Side-chain recognition of the UPF0201 protein FFONT_1142 by a minibinder

The target is the UPF0201 protein FFONT_1142 from Thermoprotei.

Target sequence: MEIPVKPTESEKNLALLVEKIMEPEEIYSEDLGIEKKIVARSKCISSLKKMHYLLRSERILDSARRYLKEGVADKMIVVMLHKQALAAGRISFVSEERESPLGAVKLYIYHDNPHDVIDWLAPPTRKGRPVFERGVPEPDCY

Starting design: MKTKKELIKALREALEEARPSSSEEEVKAAMRKILAAYPGVTTPRRRRNLLLIFIHLWRRLRQ

Modelled complex:
């Protein structure tokens, strides 16, 4: 998970956004001169169980499934989230960096079977309800 | 007759070739060139996501 840091923003406050989505094993900042970001990492897919809950609570499984599928390349998934919406405790997907004022949050997920991760996070729905629910795909951790 | 599989392979090869002394901007430029060589294989949104993924992977290999 990567969160851009603008000059007017607090790193400490932005680091709190991580825990709304995931349980990190490490959090650190990277300063690349003009660009600065908070980086949060976990080896385990199950670290995303807060995201799993929020996608259902907000009733956005159809939208989430679409963005996740479009974010797959090889064994990796990338999605972008609206920073200010996340600060308010909501998941809102964006397709471009500029749709999120002050930059978009990036979530990178690696798995041998990324479509199984998508089925865990955002299964297909009928009448707003998931057609099935599954557990975290193995391996959970790398 | 170019395919998504060929695009992914080309991006992986560029990732392997770029690692020793390349700047992030040089790697981005190389990967944008590859993406431009495969018109119609993906959508603009998928191209942006591919770039994000491969730059992320390049950063991990640097560490």
């Amino acid at each position: 998970m990567e969160i851009p840091v603008k000059p007017t923003e607090s790193e400490k406050n932005l680091a709190l956004l991580v825990e709304k989505i995931m349980e990190p094993e490490e959090i650190y900042s990277e300063d690349l001169g003009i660009e600065k970001k908070i980086v949060a990492r976990s080896k385990c897919i199950s670290s995303l169980k807060k995201m799993h809950y929020l996608l259902r609570s907000e009733r956005i499984l159809d939208s989430a499934r679409r963005y996740l599928k479009e974010g797959v390349a090889d064994k990796m998934i990338v999605v972008m989230l609206h920073k200010q919406a996340l600060a308010a405790g909501r998941i809102s997907f964006v397709s471009e960096e500029r749709e999120s004022p002050l930059g978009a949050v990036k979530l990178y997920i690696y798995h041998d079977n990324p479509h199984d991760v998508i089925d865990w996070l955002a299964p297909p729905t009928r009448k707003g309800r998931p057609v099935f629910e599954r557990g975290v795909p193995e391996p959970d951790c790398y | 007759m170019k395919t998504k599989k060929e695009l992914i392979k080309a991006l992986r090869e560029a990732l392997e070739e770029a690692r020793p002394s390349s700047s992030e901007e040089e790697v981005k430029a190389a990967m944008r060139k590859i993406l431009a060589a495969y018109p119609g294989v993906t959508t603009p949104r998928r191209r942006r996501n591919l770039l994000l993924i491969f730059i992320h992977l390049w950063r991990r290999l640097r560490q």

Everything said here about structures and binding outcomes is computed, not measured.

The 63-residue binder docks mainly through its third helix. Its Leu50, Leu52, Ile53, His56 and Leu57 cover a largely nonpolar target patch formed by Ala73 in a loop and Met76, Val78, Met80 and Tyr108 on strands. Earlier in that helix, Arg45, Arg46 and Asn49 meet the target's helical Glu70, while Arg48 reaches the target loop bearing Ser95 and Glu96. From the first helix, Arg12 forms a salt bridge with target Asp74. Each step mutates the working design, the best binder so far, and is compared with it.

Step 1. The loop mutation p.Ser22Lys makes no appreciable difference in silico. Neither side chain keeps a hold on the target, so the added charge has no evident partner. The starting design stays in place.

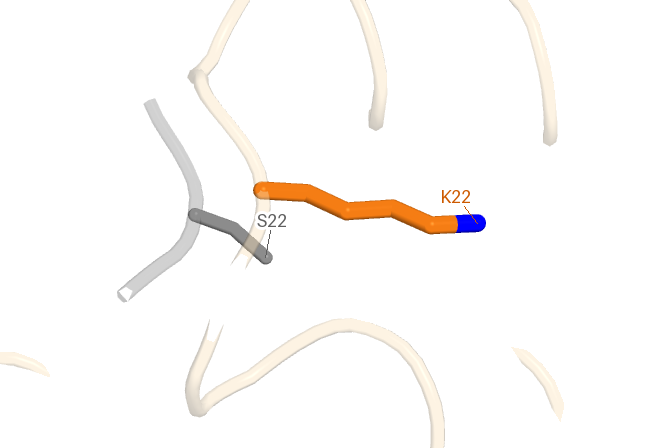
Binder mutation p.Ser22Lys, with no target residue near enough to draw; close-ups show old side chains in gray, new ones in orange and target residues in blue. The close-ups each come from a single predicted structure, whose polar contacts are dashed; the text goes by what most predictions agree on, which may be fewer bonds.

Step 2. With p.Leu35Ile in the second helix, the binder outperforms the working design in silico, and the mutation is kept. Neither isomer makes lasting contact with the target. An effect on the binder's own packing is possible, but the contacts do not explain the gain.

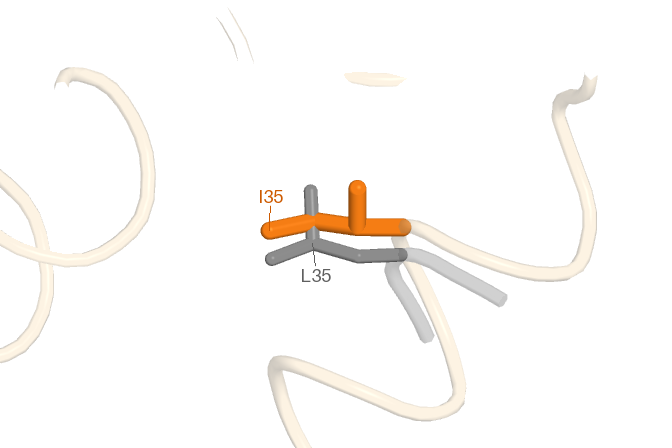
Binder mutation p.Leu35Ile, with no target residue in range.

Step 3. Together, p.Arg46Asn and p.Ile53Phe in the third helix are expected to reduce affinity greatly. Arg46 lay against target Glu70, and Ile53 against target Ala73, Met76 and Val78; the mutant cannot be placed reliably. An aromatic ring may be too bulky for that patch, though the shortening at 46 could also be responsible.

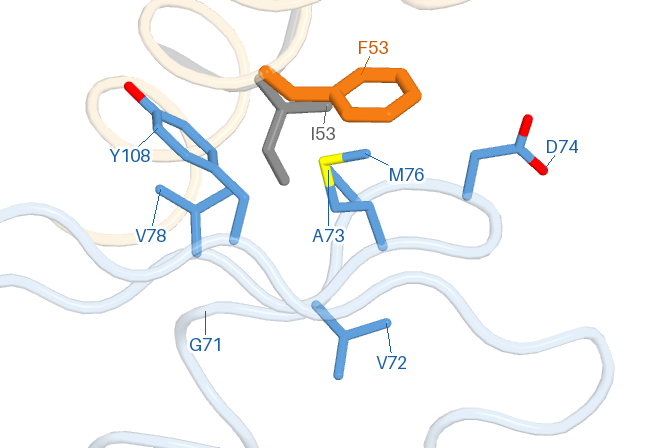
Binder mutation p.Ile53Phe near target Ala73, Met76 and Val78.

Step 4. The pair p.Arg45Lys and p.Ile53Leu is far inferior by the score. Arg45 touched target Ser95 and formed a salt bridge with Glu70, while Ile53 sat amid the nonpolar patch. Although lysine preserves charge and leucine preserves size, no dependable binding mode emerges, and the loss cannot be assigned to either.

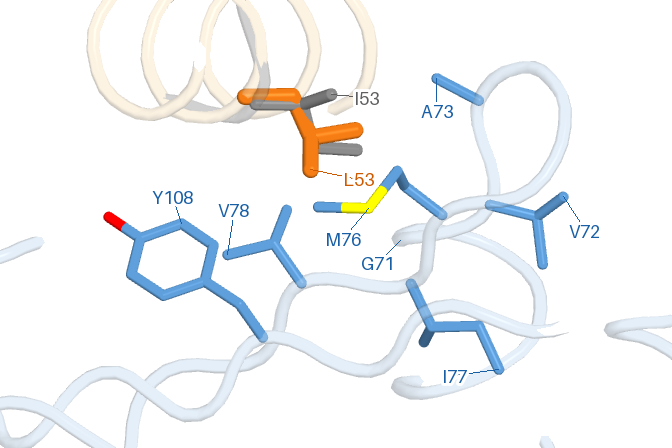
Binder mutation p.Ile53Leu near target Ala73, Met76 and Val78.

Step 5. Combining p.Arg48Lys with p.Leu57Phe, both in the third helix, makes the binder underperform badly in silico. Arg48 hydrogen-bonded to the backbone of target Ser95 and rested against Glu96, and Leu57 touched target Met76. Docking is now uncertain, perhaps because lysine lacks arginine's reach and multiple donors, or because phenylalanine needs more room.

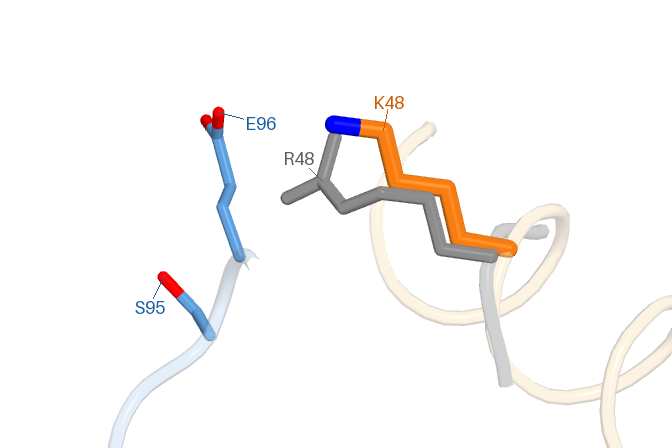
Binder mutation p.Arg48Lys beside target Ser95 and Glu96.

Step 6. For p.Arg48Leu with p.Ile53Phe, a large reduction in affinity is expected. Again the binder finds no convincing position. Leucine cannot supply the side-chain hydrogen bond to target Ser95, and the ring may crowd target Ala73, Met76 and Val78.

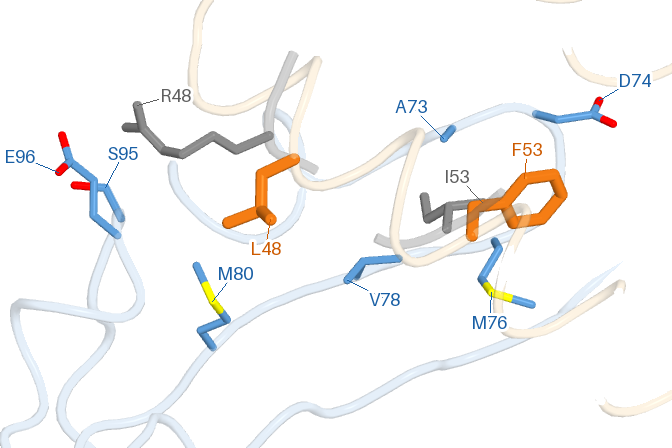
Binder mutations p.Ile53Phe and p.Arg48Leu with target Ala73, Met76, Val78, Ser95 and Glu96.

Step 7. The mutation p.Leu57Ile leaves the score essentially level and is not adopted. Isoleucine touches target Met76 as leucine did, suggesting that this contact tolerates different branching. A hydrogen bond from the binder's terminal Gln63 to target Glu30 disappears without evident cost.

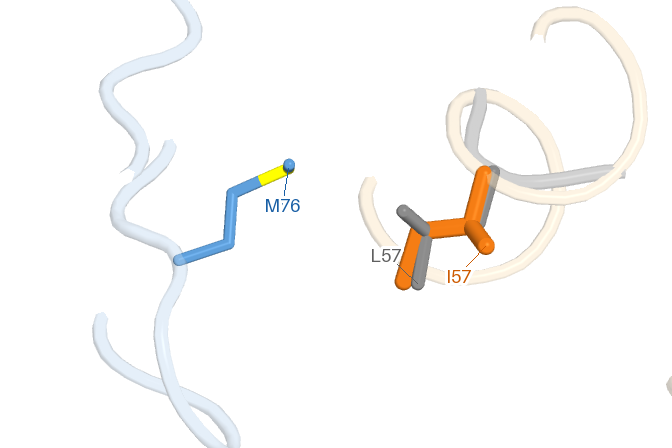
Binder mutation p.Leu57Ile beside target Met76.

Step 8. A binder carrying p.Arg45Val and p.Leu57Gln performs about equally in silico, so the working design stands. Val45 only grazes target Glu70, giving up the salt bridge but also removing a positive charge near target Arg66; these effects may offset each other. Gln57 still meets target Met76. Elsewhere, binder Leu52 gains contact with target Lys106, and binder Arg48 loses contact with Glu96.

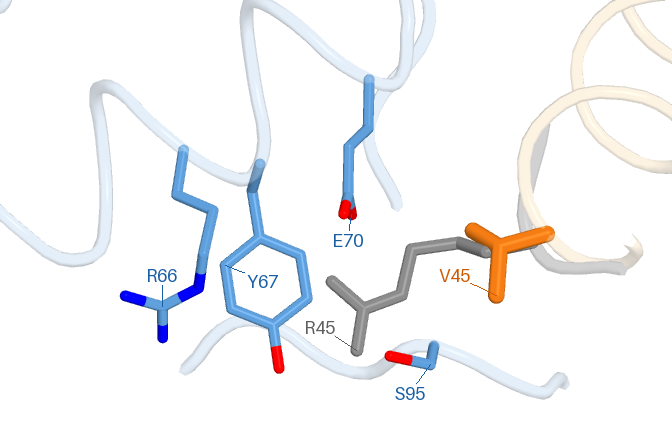
Binder mutation p.Arg45Val among target Arg66, Tyr67, Glu70 and Ser95.

Step 9. Pairing p.Ile8Ser in the first helix with p.Arg60Lys in the third proves inferior by the score. Serine gives up the contact that Ile8 made with target Asp74, while Lys60 leaves a positive charge near target Arg41 as before. The binder's Gln63 also loses its bond to target Glu30. Lost packing at 8 is a plausible cause, though it is not tested alone.

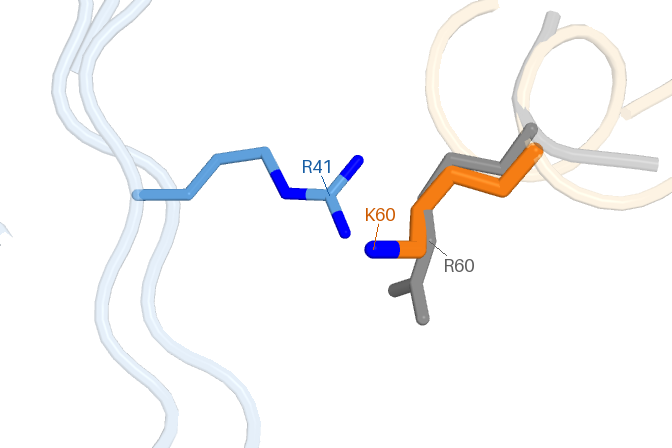
Binder mutation p.Arg60Lys beside target Arg41.

Step 10. The third-helix mutations p.Ile53Leu and p.Arg59Thr underperform in silico. Leu53 retains target Ala73, Met76 and Val78 and adds Tyr108. Thr59 leaves the interface, shedding both a salt bridge with target Glu2 and a like charge near Lys37. Binder Arg60 picks up salt bridges with target Glu2 and Glu30 but itself approaches Lys37. New contacts evidently do not guarantee a better fit.

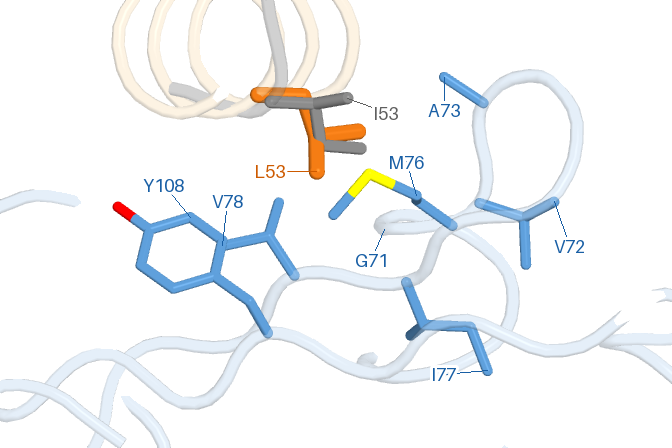
Binder mutation p.Ile53Leu with target Ala73, Met76, Val78 and Tyr108.

Step 11. Introducing p.Ile8Val and third-helix p.Leu52Gln is expected to reduce affinity sharply. Ile8 rested on target Asp74 and Leu52 on target Val78 and Met80, but the mutant has no trustworthy placement. An amide probably suits those nonpolar strand residues poorly, and the smaller valine may contribute.

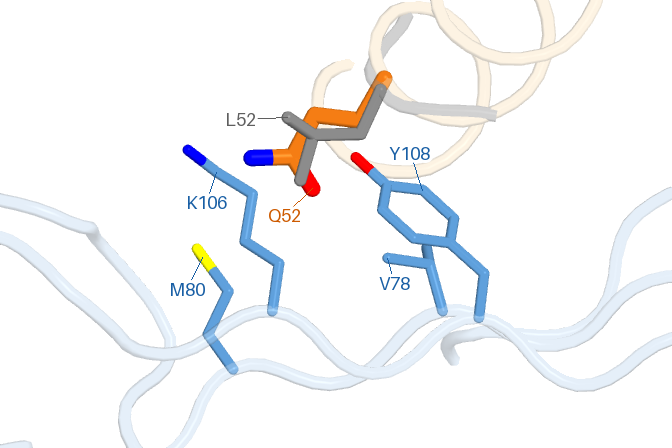
Binder mutation p.Leu52Gln near target Val78, Met80, Lys106 and Tyr108.

Step 12. With p.Glu24Val in the second helix and p.His56Arg in the third, the design is markedly inferior by the score. Valine removes a negative charge near target Glu35, ordinarily a relief, yet the docking is unresolved. His56 lay against target Tyr108, where a long, charged arginine may fit less well than a compact ring.

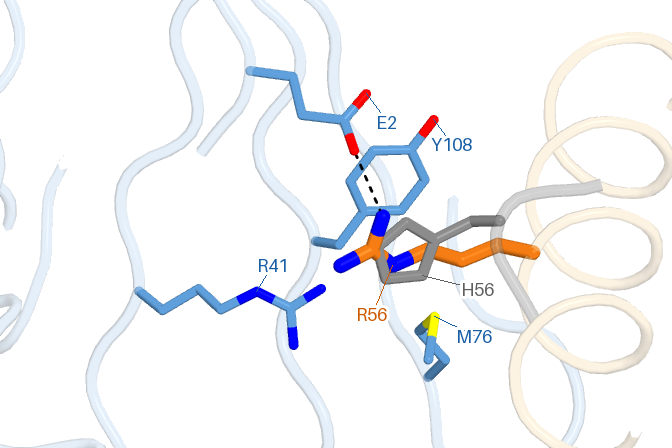
Binder mutation p.His56Arg among target Glu2, Arg41, Met76 and Tyr108.

Step 13. The combination of p.Ile53Val and p.His56Arg underperforms by a wide margin in silico. Valine offers one carbon fewer to target Ala73, Met76 and Val78, the ring against Tyr108 is gone, and no reliable complex results. Two large losses now share Arg56, which casts suspicion on it without isolating it.

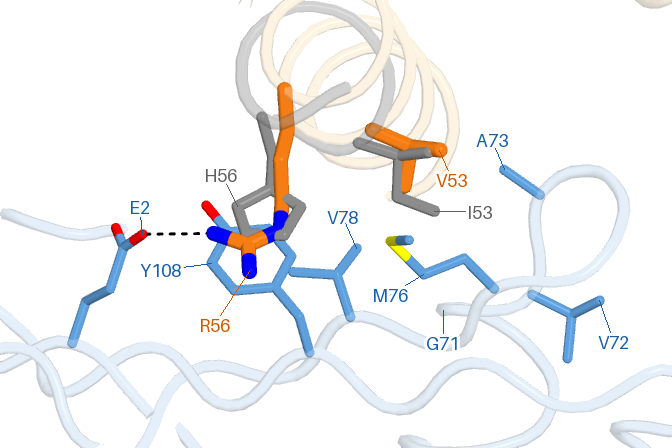
Binder mutations p.Ile53Val and p.His56Arg with target Ala73, Met76, Val78 and Tyr108.

Step 14. On its own, p.Arg48Leu is expected to reduce affinity. Leucine merely brushes target Met80 and Ser95, whereas arginine bonded to the Ser95 backbone and lay along Glu96. This loop appears to favor arginine's long reach and hydrogen-bond donors. The loss is smaller than in step 6, implying that Phe53 did additional harm there.

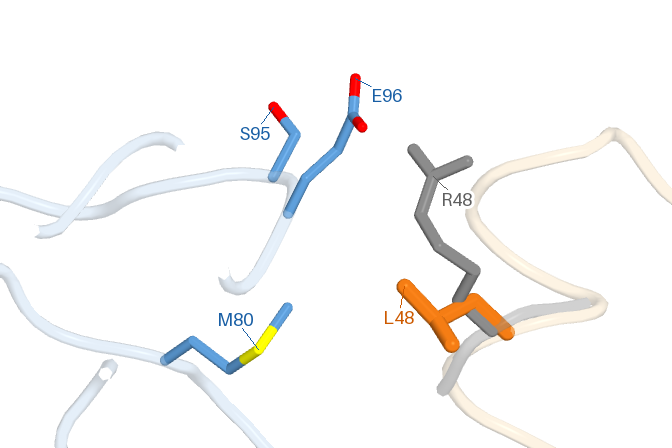
Binder mutation p.Arg48Leu near target Met80, Ser95 and Glu96.

Step 15. The mutations p.Lys5Ala, in the first helix, and p.Leu50Thr are superior by the score and join the working design. Position 5 stays clear of the target, and Thr50 keeps leucine's contact with target Ala73. Binder Leu52, Ile53 and His56 gain contacts with target Lys106, Ile77 and Met76, respectively. A smaller residue at 50 may let the helix settle closer, although the two mutations cannot be separated.

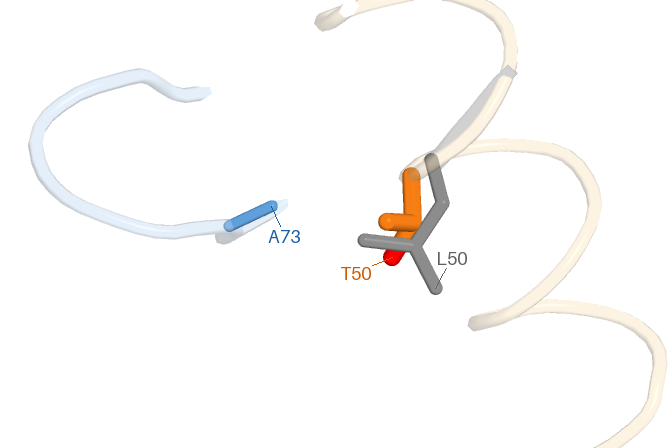
Binder mutation p.Leu50Thr beside target Ala73.

Step 16. Adding p.Arg45Tyr and p.Thr50Ile yields a design that underperforms severely in silico. Tyr45 touches target Tyr67, Glu70 and Ser95 but forms no salt bridge, and Ile50 scarcely reaches target Ala73. Binder Arg46 trades its hydrogen bond to the target's Lys69 backbone for a salt bridge with Glu70. Binder Arg48 and Leu52 lose target Glu96 and Met80, respectively, suggesting that one or both new side chains displace the helix.

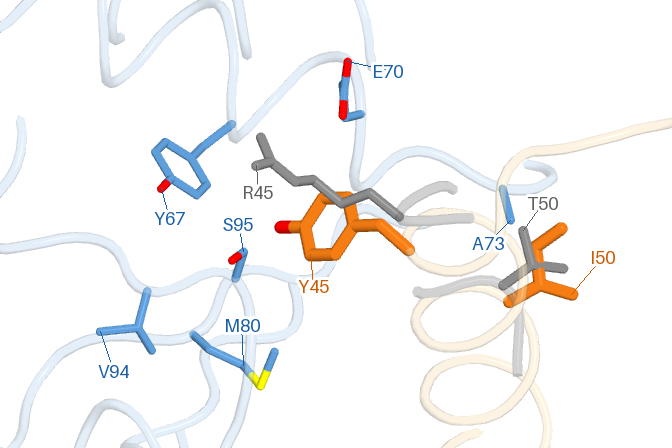
Binder mutations p.Arg45Tyr and p.Thr50Ile with target Tyr67, Glu70, Ala73 and Ser95.

Step 17. Jointly, p.Arg45Gln and p.Arg46Gln are expected to enhance affinity, and both are carried forward. Gln45 still touches target Glu70 and Ser95, without the salt bridge or the like charge near Arg66. Gln46 hydrogen-bonds to Glu70 in place of the Lys69 backbone. Binder Thr43 also bonds to Glu70, and binder Lys4 to the target's Val72 backbone, while binder Arg60 loses a salt bridge with Glu30. Neutral donors may satisfy Glu70 while avoiding repulsion from Arg66.

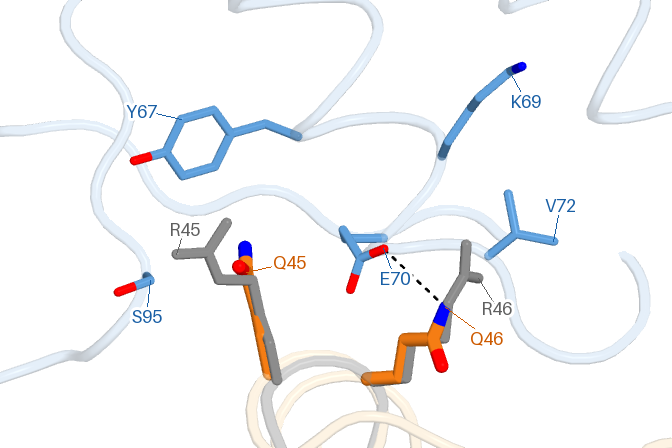
Binder mutations p.Arg45Gln and p.Arg46Gln around target Lys69, Glu70 and Ser95.

Step 18. The reversion p.Gln46Arg, together with p.Gln63Tyr in the terminal loop, is greatly inferior by the score. Arg46 replaces the hydrogen bond to target Glu70 with a salt bridge, while Tyr63 abandons the hydrogen bonds that glutamine made to target Glu30 and Arg41. Earlier working designs accommodated Arg46, so the lost terminal bonds may matter, but neither mutation is isolated.

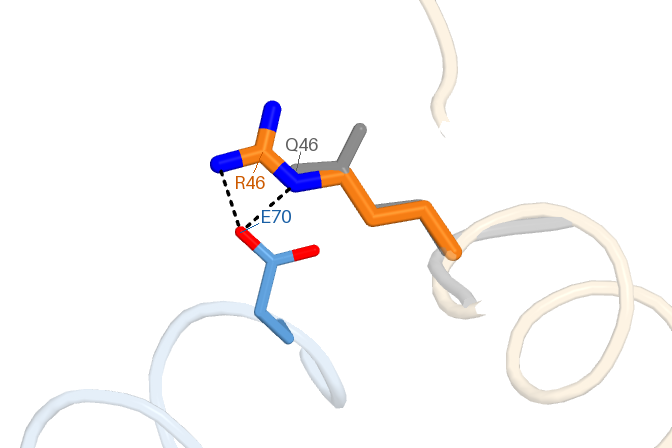
Binder mutation p.Gln46Arg beside target Glu70.

The best design is that of step 17, carrying p.Lys5Ala, p.Leu35Ile, p.Arg45Gln, p.Arg46Gln and p.Leu50Thr. It far outperforms the starting design in silico, and its interface is predicted with confidence.

Final design: MKTKAELIKALREALEEARPSSSEEEVKAAMRKIIAAYPGVTTPQQRRNTLLIFIHLWRRLRQ

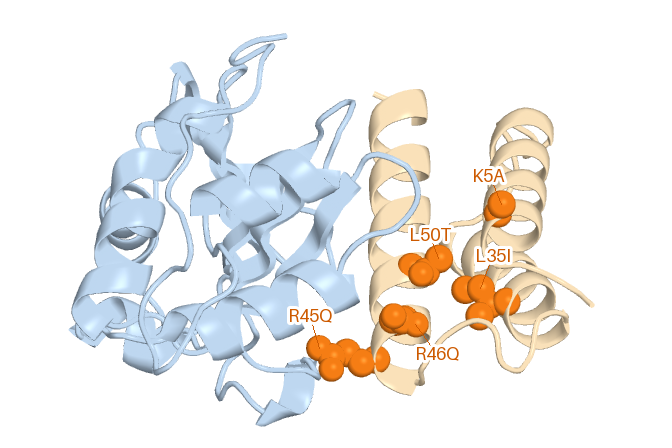
The final complex, with the target in pale blue, the binder in pale orange and side chains that differ from the start as orange spheres.

The predictions favor a helix with closely fitted side chains over the target's nonpolar strands: Leu52 on Val78 and Met80, Ile53 on Ala73, Met76, Ile77 and Val78, and His56 on Met76 and Tyr108. Every replacement at these three binder positions accompanies a loss, though always alongside another mutation. Beside them, a small threonine suits binder position 50, and position 57 accepts leucine, isoleucine or glutamine. The binder also does best with Ile35, away from the interface.

Around this core, the predictions favor neutral hydrogen-bonding residues at binder positions 43, 45, 46 and 49 facing target Glu70, and Arg48 reaching the target's Ser95 backbone. The binder's Lys4, Ile8 and Arg12 hold the target loop from Val72 to Asp74, and its Gln63 links to target Glu30 and Arg41. The clearest mutation to avoid is leucine at 48, with phenylalanine at 53 close behind. Aromatic residues at 45, 57 or 63, glutamine at 52 and arginine at 56 are also suspect, on the evidence of paired mutations.